Reworking a minibinder against a DinB family protein

The binder covered a mostly helical patch of a DinB family protein, where small nonpolar side chains lay among polar and charged ones. The starting design was a helical minibinder of 82 residues. All structures and shifts in binding described here came from computation, not experiment.

Target sequence: MNHTATLYDFATQILASKVFFERSTSVLAEADSEFRPREEMMTVAQQVAHAAQTLNWFIDGASRPEGFDLNFEEESRIWREMKSLTAARVNFVAACERAVQFLRSRTPEELAHPLPPGPIMGGQPMSEIVWAMVEHTAHHRGALCVYARLLGKVPPMPYGG

Starting binder: MTEEELAEVKEAMSKKAAEIQNEVGPEKRFKVGSAFGKFLDIFAEASKYLPPEDAFKLASIVLDKAAKEIFTPEEYEKFFGN

The two are predicted to dock like this:
């Protein structure tokens, strides 16, 4: 199993990203679910739900011949309805597990194969979704660390043990 | 109930949710997450007052009701049958 035995393992990058996200956001609780600094901003629960939905979006887009779904209005409707941090965390963990399973089921040839043509990552190797998923997850982790500090909570350092 | 025992239940339920979510679209993924999240909230609260087996049964009744509202009878049997 070359993918699981190497230091450069795409699935391992998703697992590390999950751990970092969970550690830094761990101080947020169900009672914080609907907190937002401003009325125009996502809530805590919505941030986590959106992170989960975007992971699924990358996997769906990489998996289907049509490529990435660009109907962002419909996508936004779904995560806007999220009101529970616990529910959003279930979605995030499940999306991470789905991404890991997908990546581990691909051969190196499949991972190198071009994504379908289109305005988002078209023609790039399939493996390019990994850095995009990690980057986007880190973006929401950073935002949630700011939310936590606004709530008087200190995010744990995510790196290391 | 120990912290480790609670974590085991959370892990098992998250894996079950992920298995179901792998087979459904975005709207049902959202609803499954909500149903399993509610299970976890009820289980944690009930386990303060009840043995873990009883707390699990209580939370499972609520999850089962939610699952019947989310899924067709065929889907429900597939995911929650046998």
């Amino acid at each position: 199993m070359n993918h699981t035995a190497t230091l450069y393992d795409f699935a391992t990058q998703i697992l590390a990203s999950k751990v970092f996200f969970e550690r830094s956001t761990s101080v947020l609780a169900e009672a914080d679910s609907e907190f937002r600094p401003r009325e125009e901003m996502m809530t805590v629960a919505q941030q986590v739900a959106h992170a989960a939905q975007t992971l699924n979006w990358f996997i769906d887009g990489a998996s289907r011949p049509e490529g990435f779904d660009l109907n962002f209005e419909e996508e936004s409707r779904i995560w806007r309805e999220m009101k529970s941090l616990t529910a959003a965390r279930v979605n995030f963990v499940a999306a991470c597990e789905r991404a890991v399973q997908f990546l581990r089921s691909r051969t190196p040839e499949e991972l190198a194969h071009p994504l379908p043509p289109g305005p988002i990552m078209g023609g790039q190797p399939m493996s390019e979704i990994v850095w995009a998923m990690v980057e986007h997850t880190a973006h929401h982790r950073g935002a949630l660390c700011v939310y936590a500090r606004l709530l008087g909570k200190v995010p744990p350092m995510p790196y290391g043990g | 109930m120990t912290e480790e025992e609670l974590a085991e239940v959370k892990e098992a339920m998250s894996k079950k949710a992920a298995e179901i979510q792998n087979e459904v679209g975005p709207e049902k993924r959202f609803k499954v997450g909500s149903a399993f999240g509610k299970f976890l909230d009820i289980f944690a609260e009930a386990s303060k007052y009840l043995p873990p087996e009883d707390a699990f049964k209580l939370a499972s009744i609520v999850l089962d009701k939610a699952a019947k509202e989310i899924f067709t009878p065929e889907e429900y049997e597939k995911f929650f049958g046998n």

Each step modified the parent, meaning the best design so far, and every replacement was in the binder.

The first step, G37Q, lowered computed binding. This helix 2 glycine had grazed target T86, A87 and V90, so glutamine may have lacked room, although the variant could not be placed reliably.

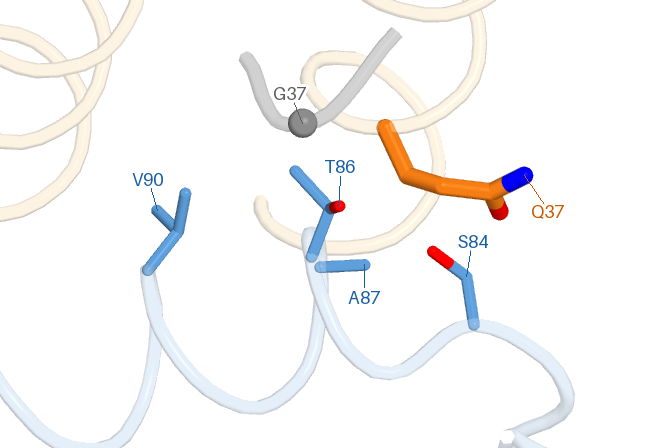
G37Q near target S84, T86, A87 and V90, with the old side chain gray, the new orange and the target blue. Throughout, dashed lines are the polar contacts of just the one model drawn; the text counts only contacts that most of the models share.

R29H was also predicted to diminish binding. The helix 2 arginine had formed a salt bridge with target D60, despite lying near the positive target R98. The variant's pose was uncertain, but a shorter, mostly neutral histidine probably could not sustain that bridge.

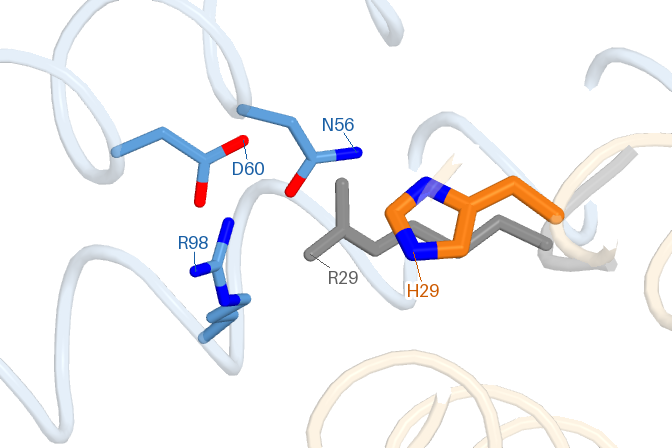
R29H laid onto the parent's pose, with target N56, D60 and R98.

With E27L, computed binding went down. The helix 2 glutamate had sat near target E74, so removing its charge might have eased repulsion. No dependable pose emerged, and the contacts did not explain the loss.

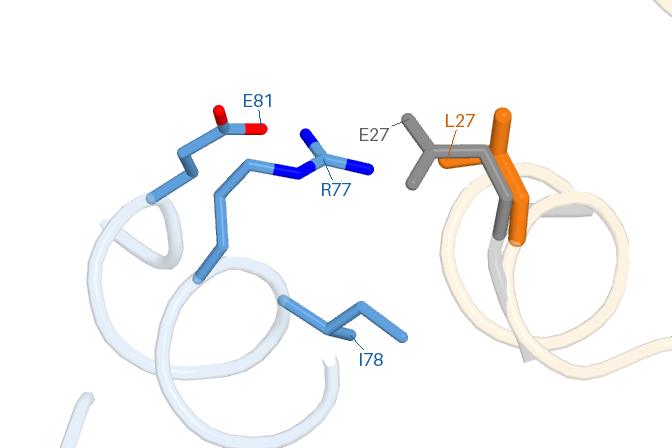
E27L beside target R77, I78 and E81.

I42V and F43L together raised computed binding and entered the parent. Neither helix 2 position made lasting contact with the target, before or after. The binder's own packing may have changed, but neither replacement could be credited alone.

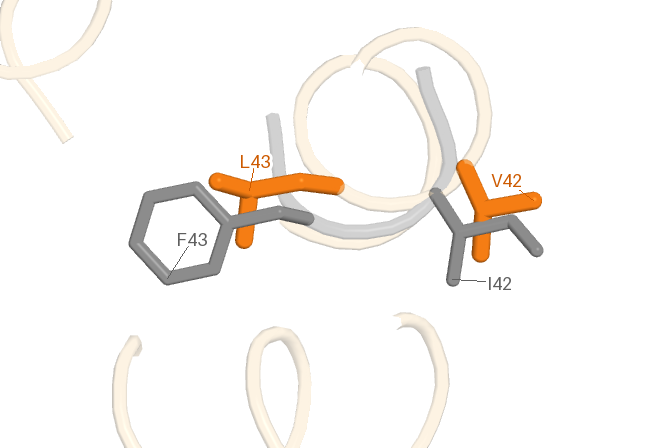
I42V and F43L, with no target residue close enough to draw.

K10Y was predicted to boost binding and was kept. The helix 1 lysine had lacked a stable partner, whereas tyrosine lay against target R89, V90 and V93 and hydrogen-bonded to the R89 backbone. Either these contacts or the removal of a positive charge near R89 could have helped.

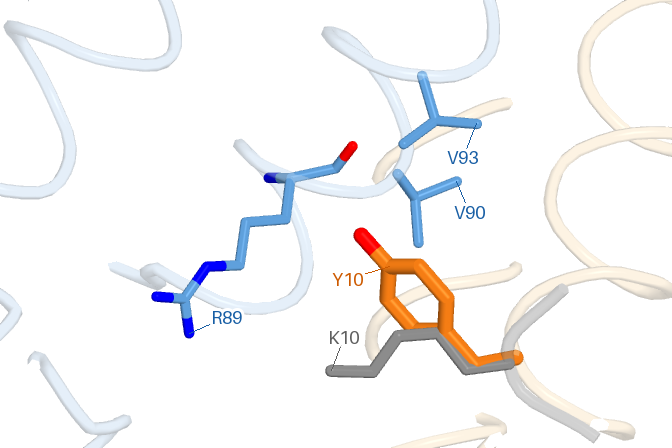
K10Y with target R89, V90 and V93.

Computed binding fell sharply with Q21E. The helix 1 glutamine had hydrogen-bonded to target N91, and the variant had no trustworthy pose. Glutamate has the same reach but cannot donate a hydrogen bond, so it may have pushed a poorly satisfied charge into the interface.

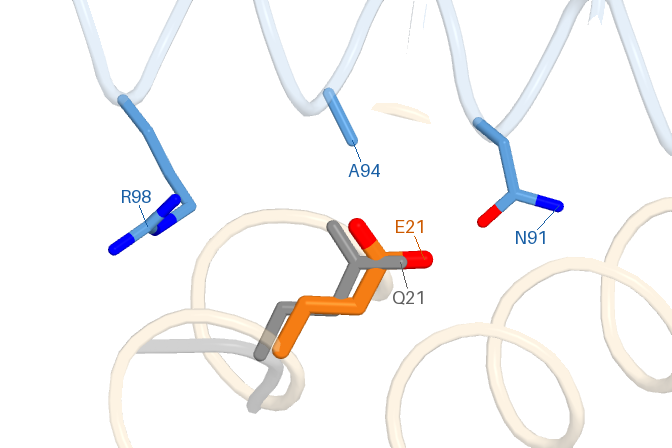
Q21E laid onto the parent's pose, with target N91, A94 and R98.

Pairing A17E with D41N was predicted to diminish binding greatly. A17 in helix 1 had brushed target V90, while D41 in helix 2 had hydrogen-bonded to target S84 and T86, near target E30. A charge beside valine or weaker hydrogen bonds could have been responsible, but the pose was uncertain and the effects were inseparable.

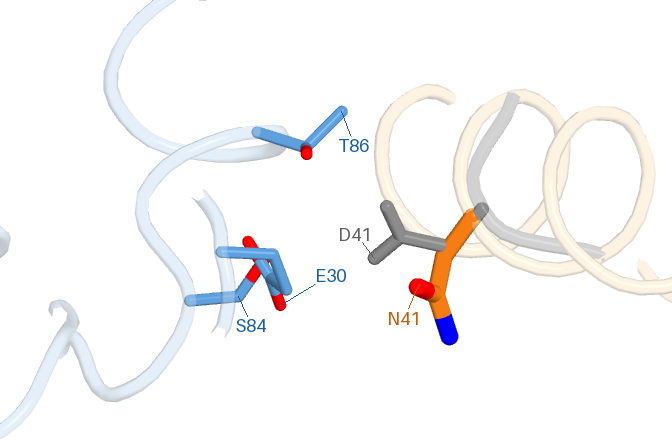
D41N laid onto the parent's pose, with target E30, S84 and T86.

L40I sent computed binding up sharply and was carried forward. Both side chains rested against target T86 from helix 2. Elsewhere, binder E11 gained a salt bridge to target K18, and binder D41 lost its hydrogen bond to target S84. Isoleucine, which branches closer to the backbone, may have reseated the binder, though the local contacts did not explain so large a gain.

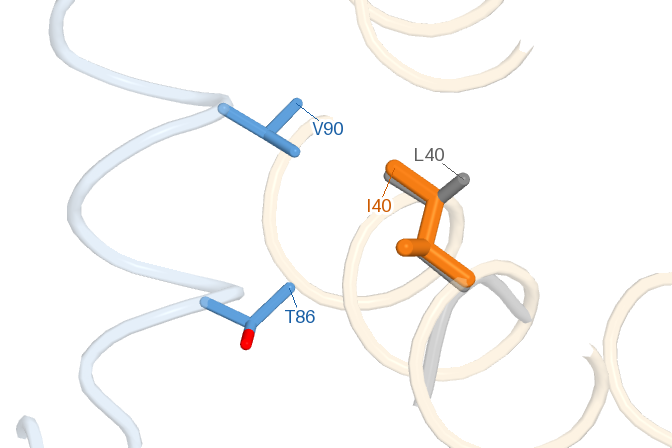
L40I beside target T86 and V90.

The combination of N22D and D54E lowered computed binding. N22 in helix 1 had leaned on target R98 and hydrogen-bonded to both it and target Q101. Aspartate offered only a salt bridge to R98, possibly a poor trade. Position 54 in helix 3 had no regular target contact in either form, but could still have contributed.

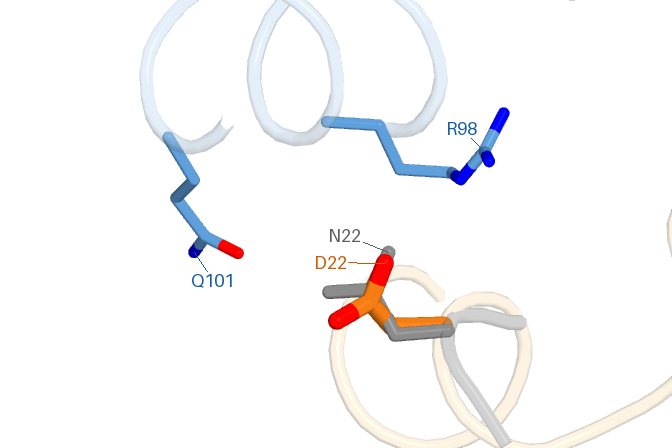
N22D with target R98 and Q101.

F36Y with D41Y, both in helix 2, was predicted to diminish binding. Either ring at position 36 only skimmed target V90. Y41 rested against target E30, removing a like-charge pairing, but gave up the hydrogen bond and packing with target T86, which may have mattered more. Binder F30 also lost contact with target A52, while binder R29 gained one with target N56.

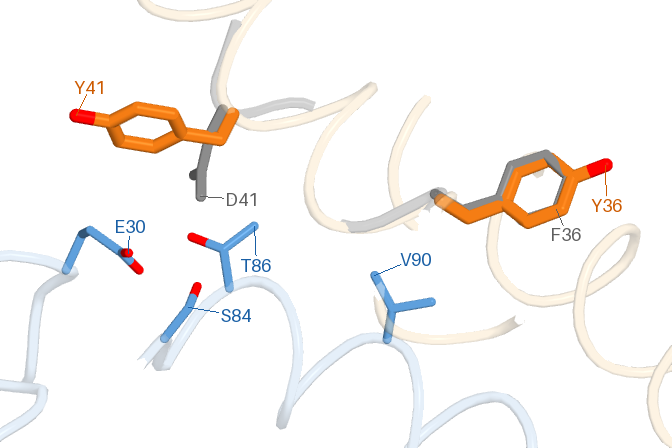
D41Y and F36Y with target E30, S84, T86 and V90.

Computed binding went up with G25A, which joined the parent. Neither residue at this loop position consistently touched the target. Alanine restricts the backbone more than glycine, so it might have steadied the link between helices 1 and 2.

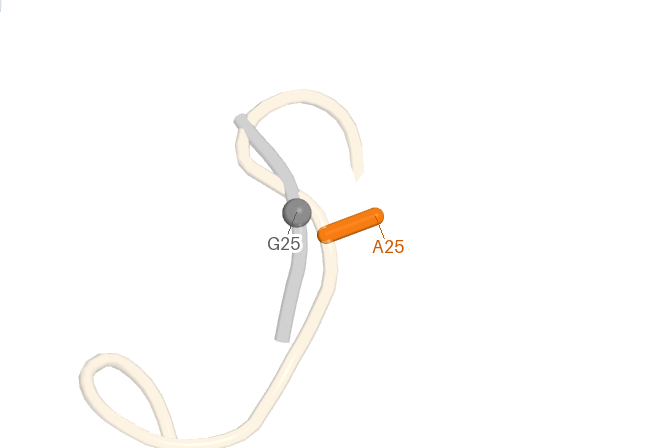
G25A, with no target residue close enough to draw.

Q21D plus the reversal A25G left computed binding about the same, and the parent stayed. Position 25 remained off the interface, while aspartate lost the hydrogen bond to target N91 and only grazed target N56, A94 and R98. Among other shifts, binder N22 lost its bond to target Q101 and binder E27 gained a possibly compensating salt bridge to target R77. Being shorter, aspartate may have avoided the awkward charge placement suspected for glutamate, though the backgrounds differed.

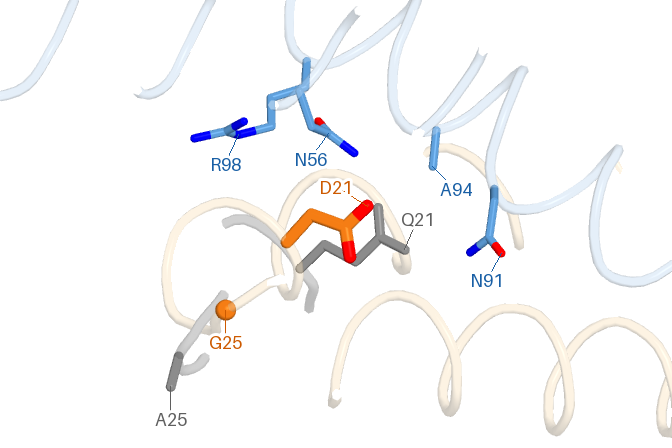
Q21D and A25G with target N56, N91, A94 and R98.

S14A and A18S, both in helix 1, together brought computed binding down. Position 14 still touched target V93. Position 18 kept target A94 but lost target R98, and binder R29 stopped packing against R98 too. A hydroxyl may have suited position 18 poorly, but either replacement could have caused the decline.

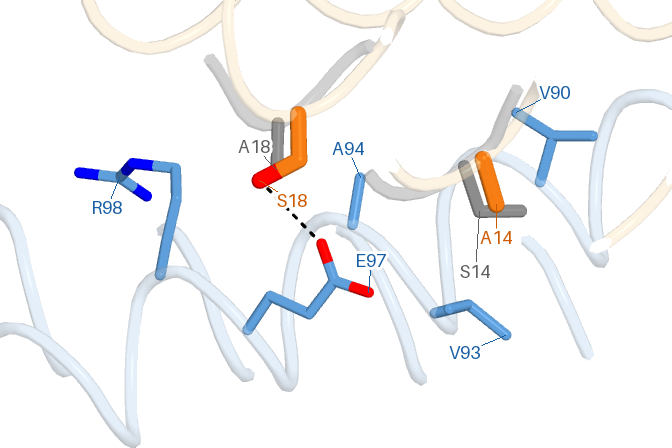
A18S and S14A with target V90, V93, A94, E97 and R98.

A steep drop in computed binding followed S14E. Glutamate still met target V93, but binder Y10, one helical turn away, lost its hydrogen bond and its packing with target R89 and V90. The larger, charged side chain probably disturbed the fit along this nonpolar stretch.

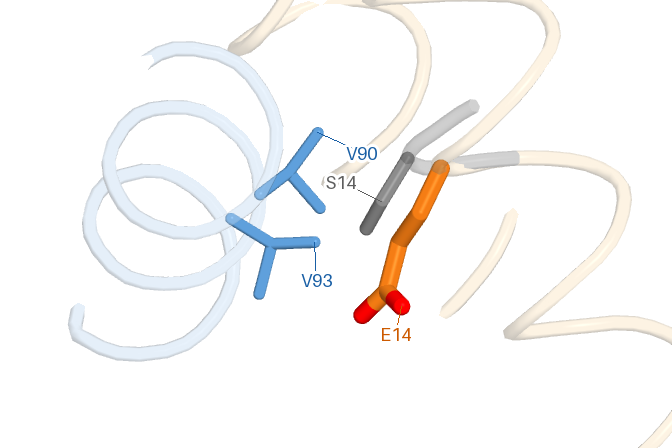
S14E beside target V90 and V93.

S14T was predicted to diminish binding as well. Threonine kept the contact with target V93, while binder Y10 stopped packing against target R89 and V93. Even an extra methyl group seemed hard to accommodate here.

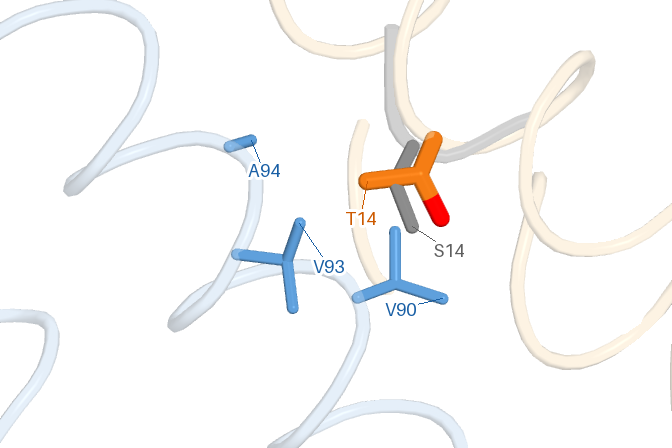
S14T with target V90, V93 and A94.

E11I together with F30Y drove computed binding far down. In helix 1, isoleucine removed a like-charge pairing with target E22 but found no partner. F30 in helix 2 had nestled among target A49, A52, Q53, I78, M82 and N91, with a backbone hydrogen bond to N91, and tyrosine retained only I78 and M82. Its hydroxyl likely fitted that pocket badly, although E11I could have shared the blame.

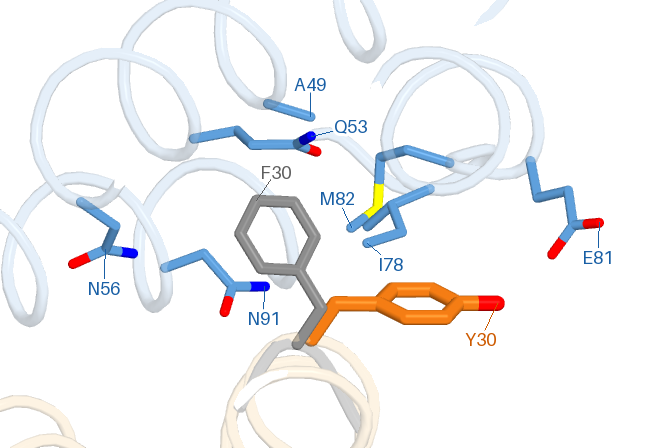
F30Y with target A49, Q53, N56, I78, E81, M82 and N91.

R29E was predicted to diminish binding severely, and the variant could not be positioned with confidence. Arginine had bridged to target D60 and lain against target R98. Like histidine, glutamate presumably lost the bridge, and it would also have repelled D60.

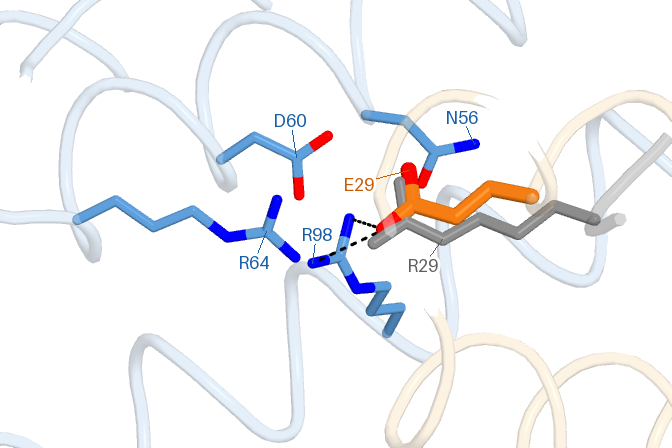
R29E with target N56, D60, R64 and R98.

Y10Q left computed binding essentially unchanged, so the parent kept tyrosine. Glutamine merely brushed target R89, without the ring's packing or the hydrogen bond. This suggested that the earlier gain owed something to removing lysine, or that the tyrosine contacts mattered less in this later parent.

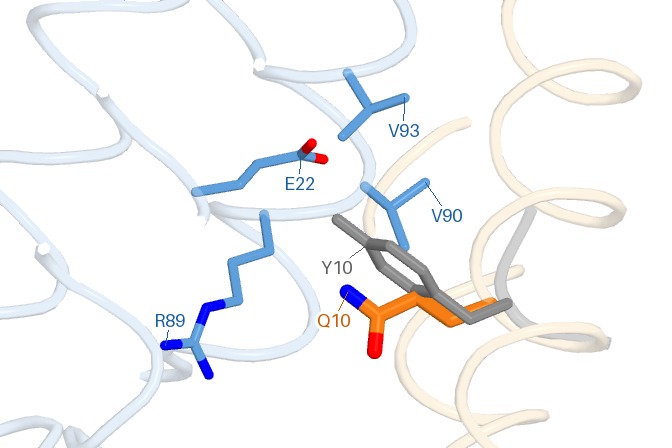
Y10Q with target E22, R89, V90 and V93.

The best design carried K10Y, G25A, L40I, I42V and F43L. It was predicted to bind far better than the starting design, with a confidently modelled interface.

Final binder: MTEEELAEVYEAMSKKAAEIQNEVAPEKRFKVGSAFGKFIDVLAEASKYLPPEDAFKLASIVLDKAAKEIFTPEEYEKFFGN

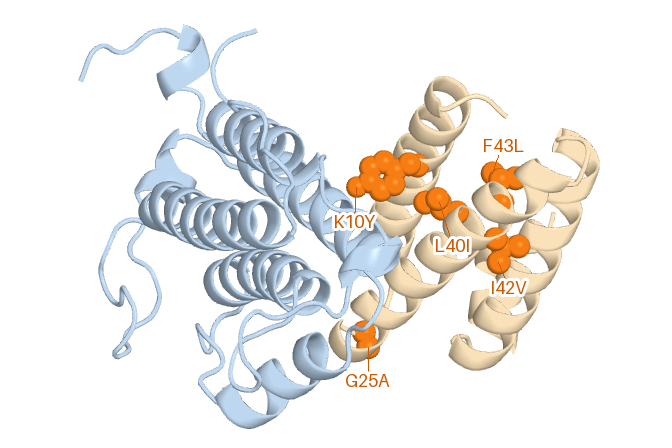
The final complex, with the target pale blue, the binder pale orange and side chains that differ from the start as orange spheres.

Overall, the predictions favored a binder with arginine at 29 opposite target D60, phenylalanine at 30 in the pocket around target I78 and M82, and isoleucine at 40 against target T86. Hydrogen bonds ran from binder Q21 and S34 to target N91, from binder N22 to target R98 and Q101, and from binder D41 to target T86. Small residues, serine at 14 and alanine at 18, suited the surface around target V93 and A94, while position 10 accepted tyrosine or glutamine. Away from the interface, alanine at 25 and the V42 and L43 pair were favored. The preferences at 18, 22, 30 and 41 rested only on paired replacements.

The predictions argued against added bulk at binder positions 14 and 37, glutamate at 21, leucine at 27, and giving up the positive charge at 29.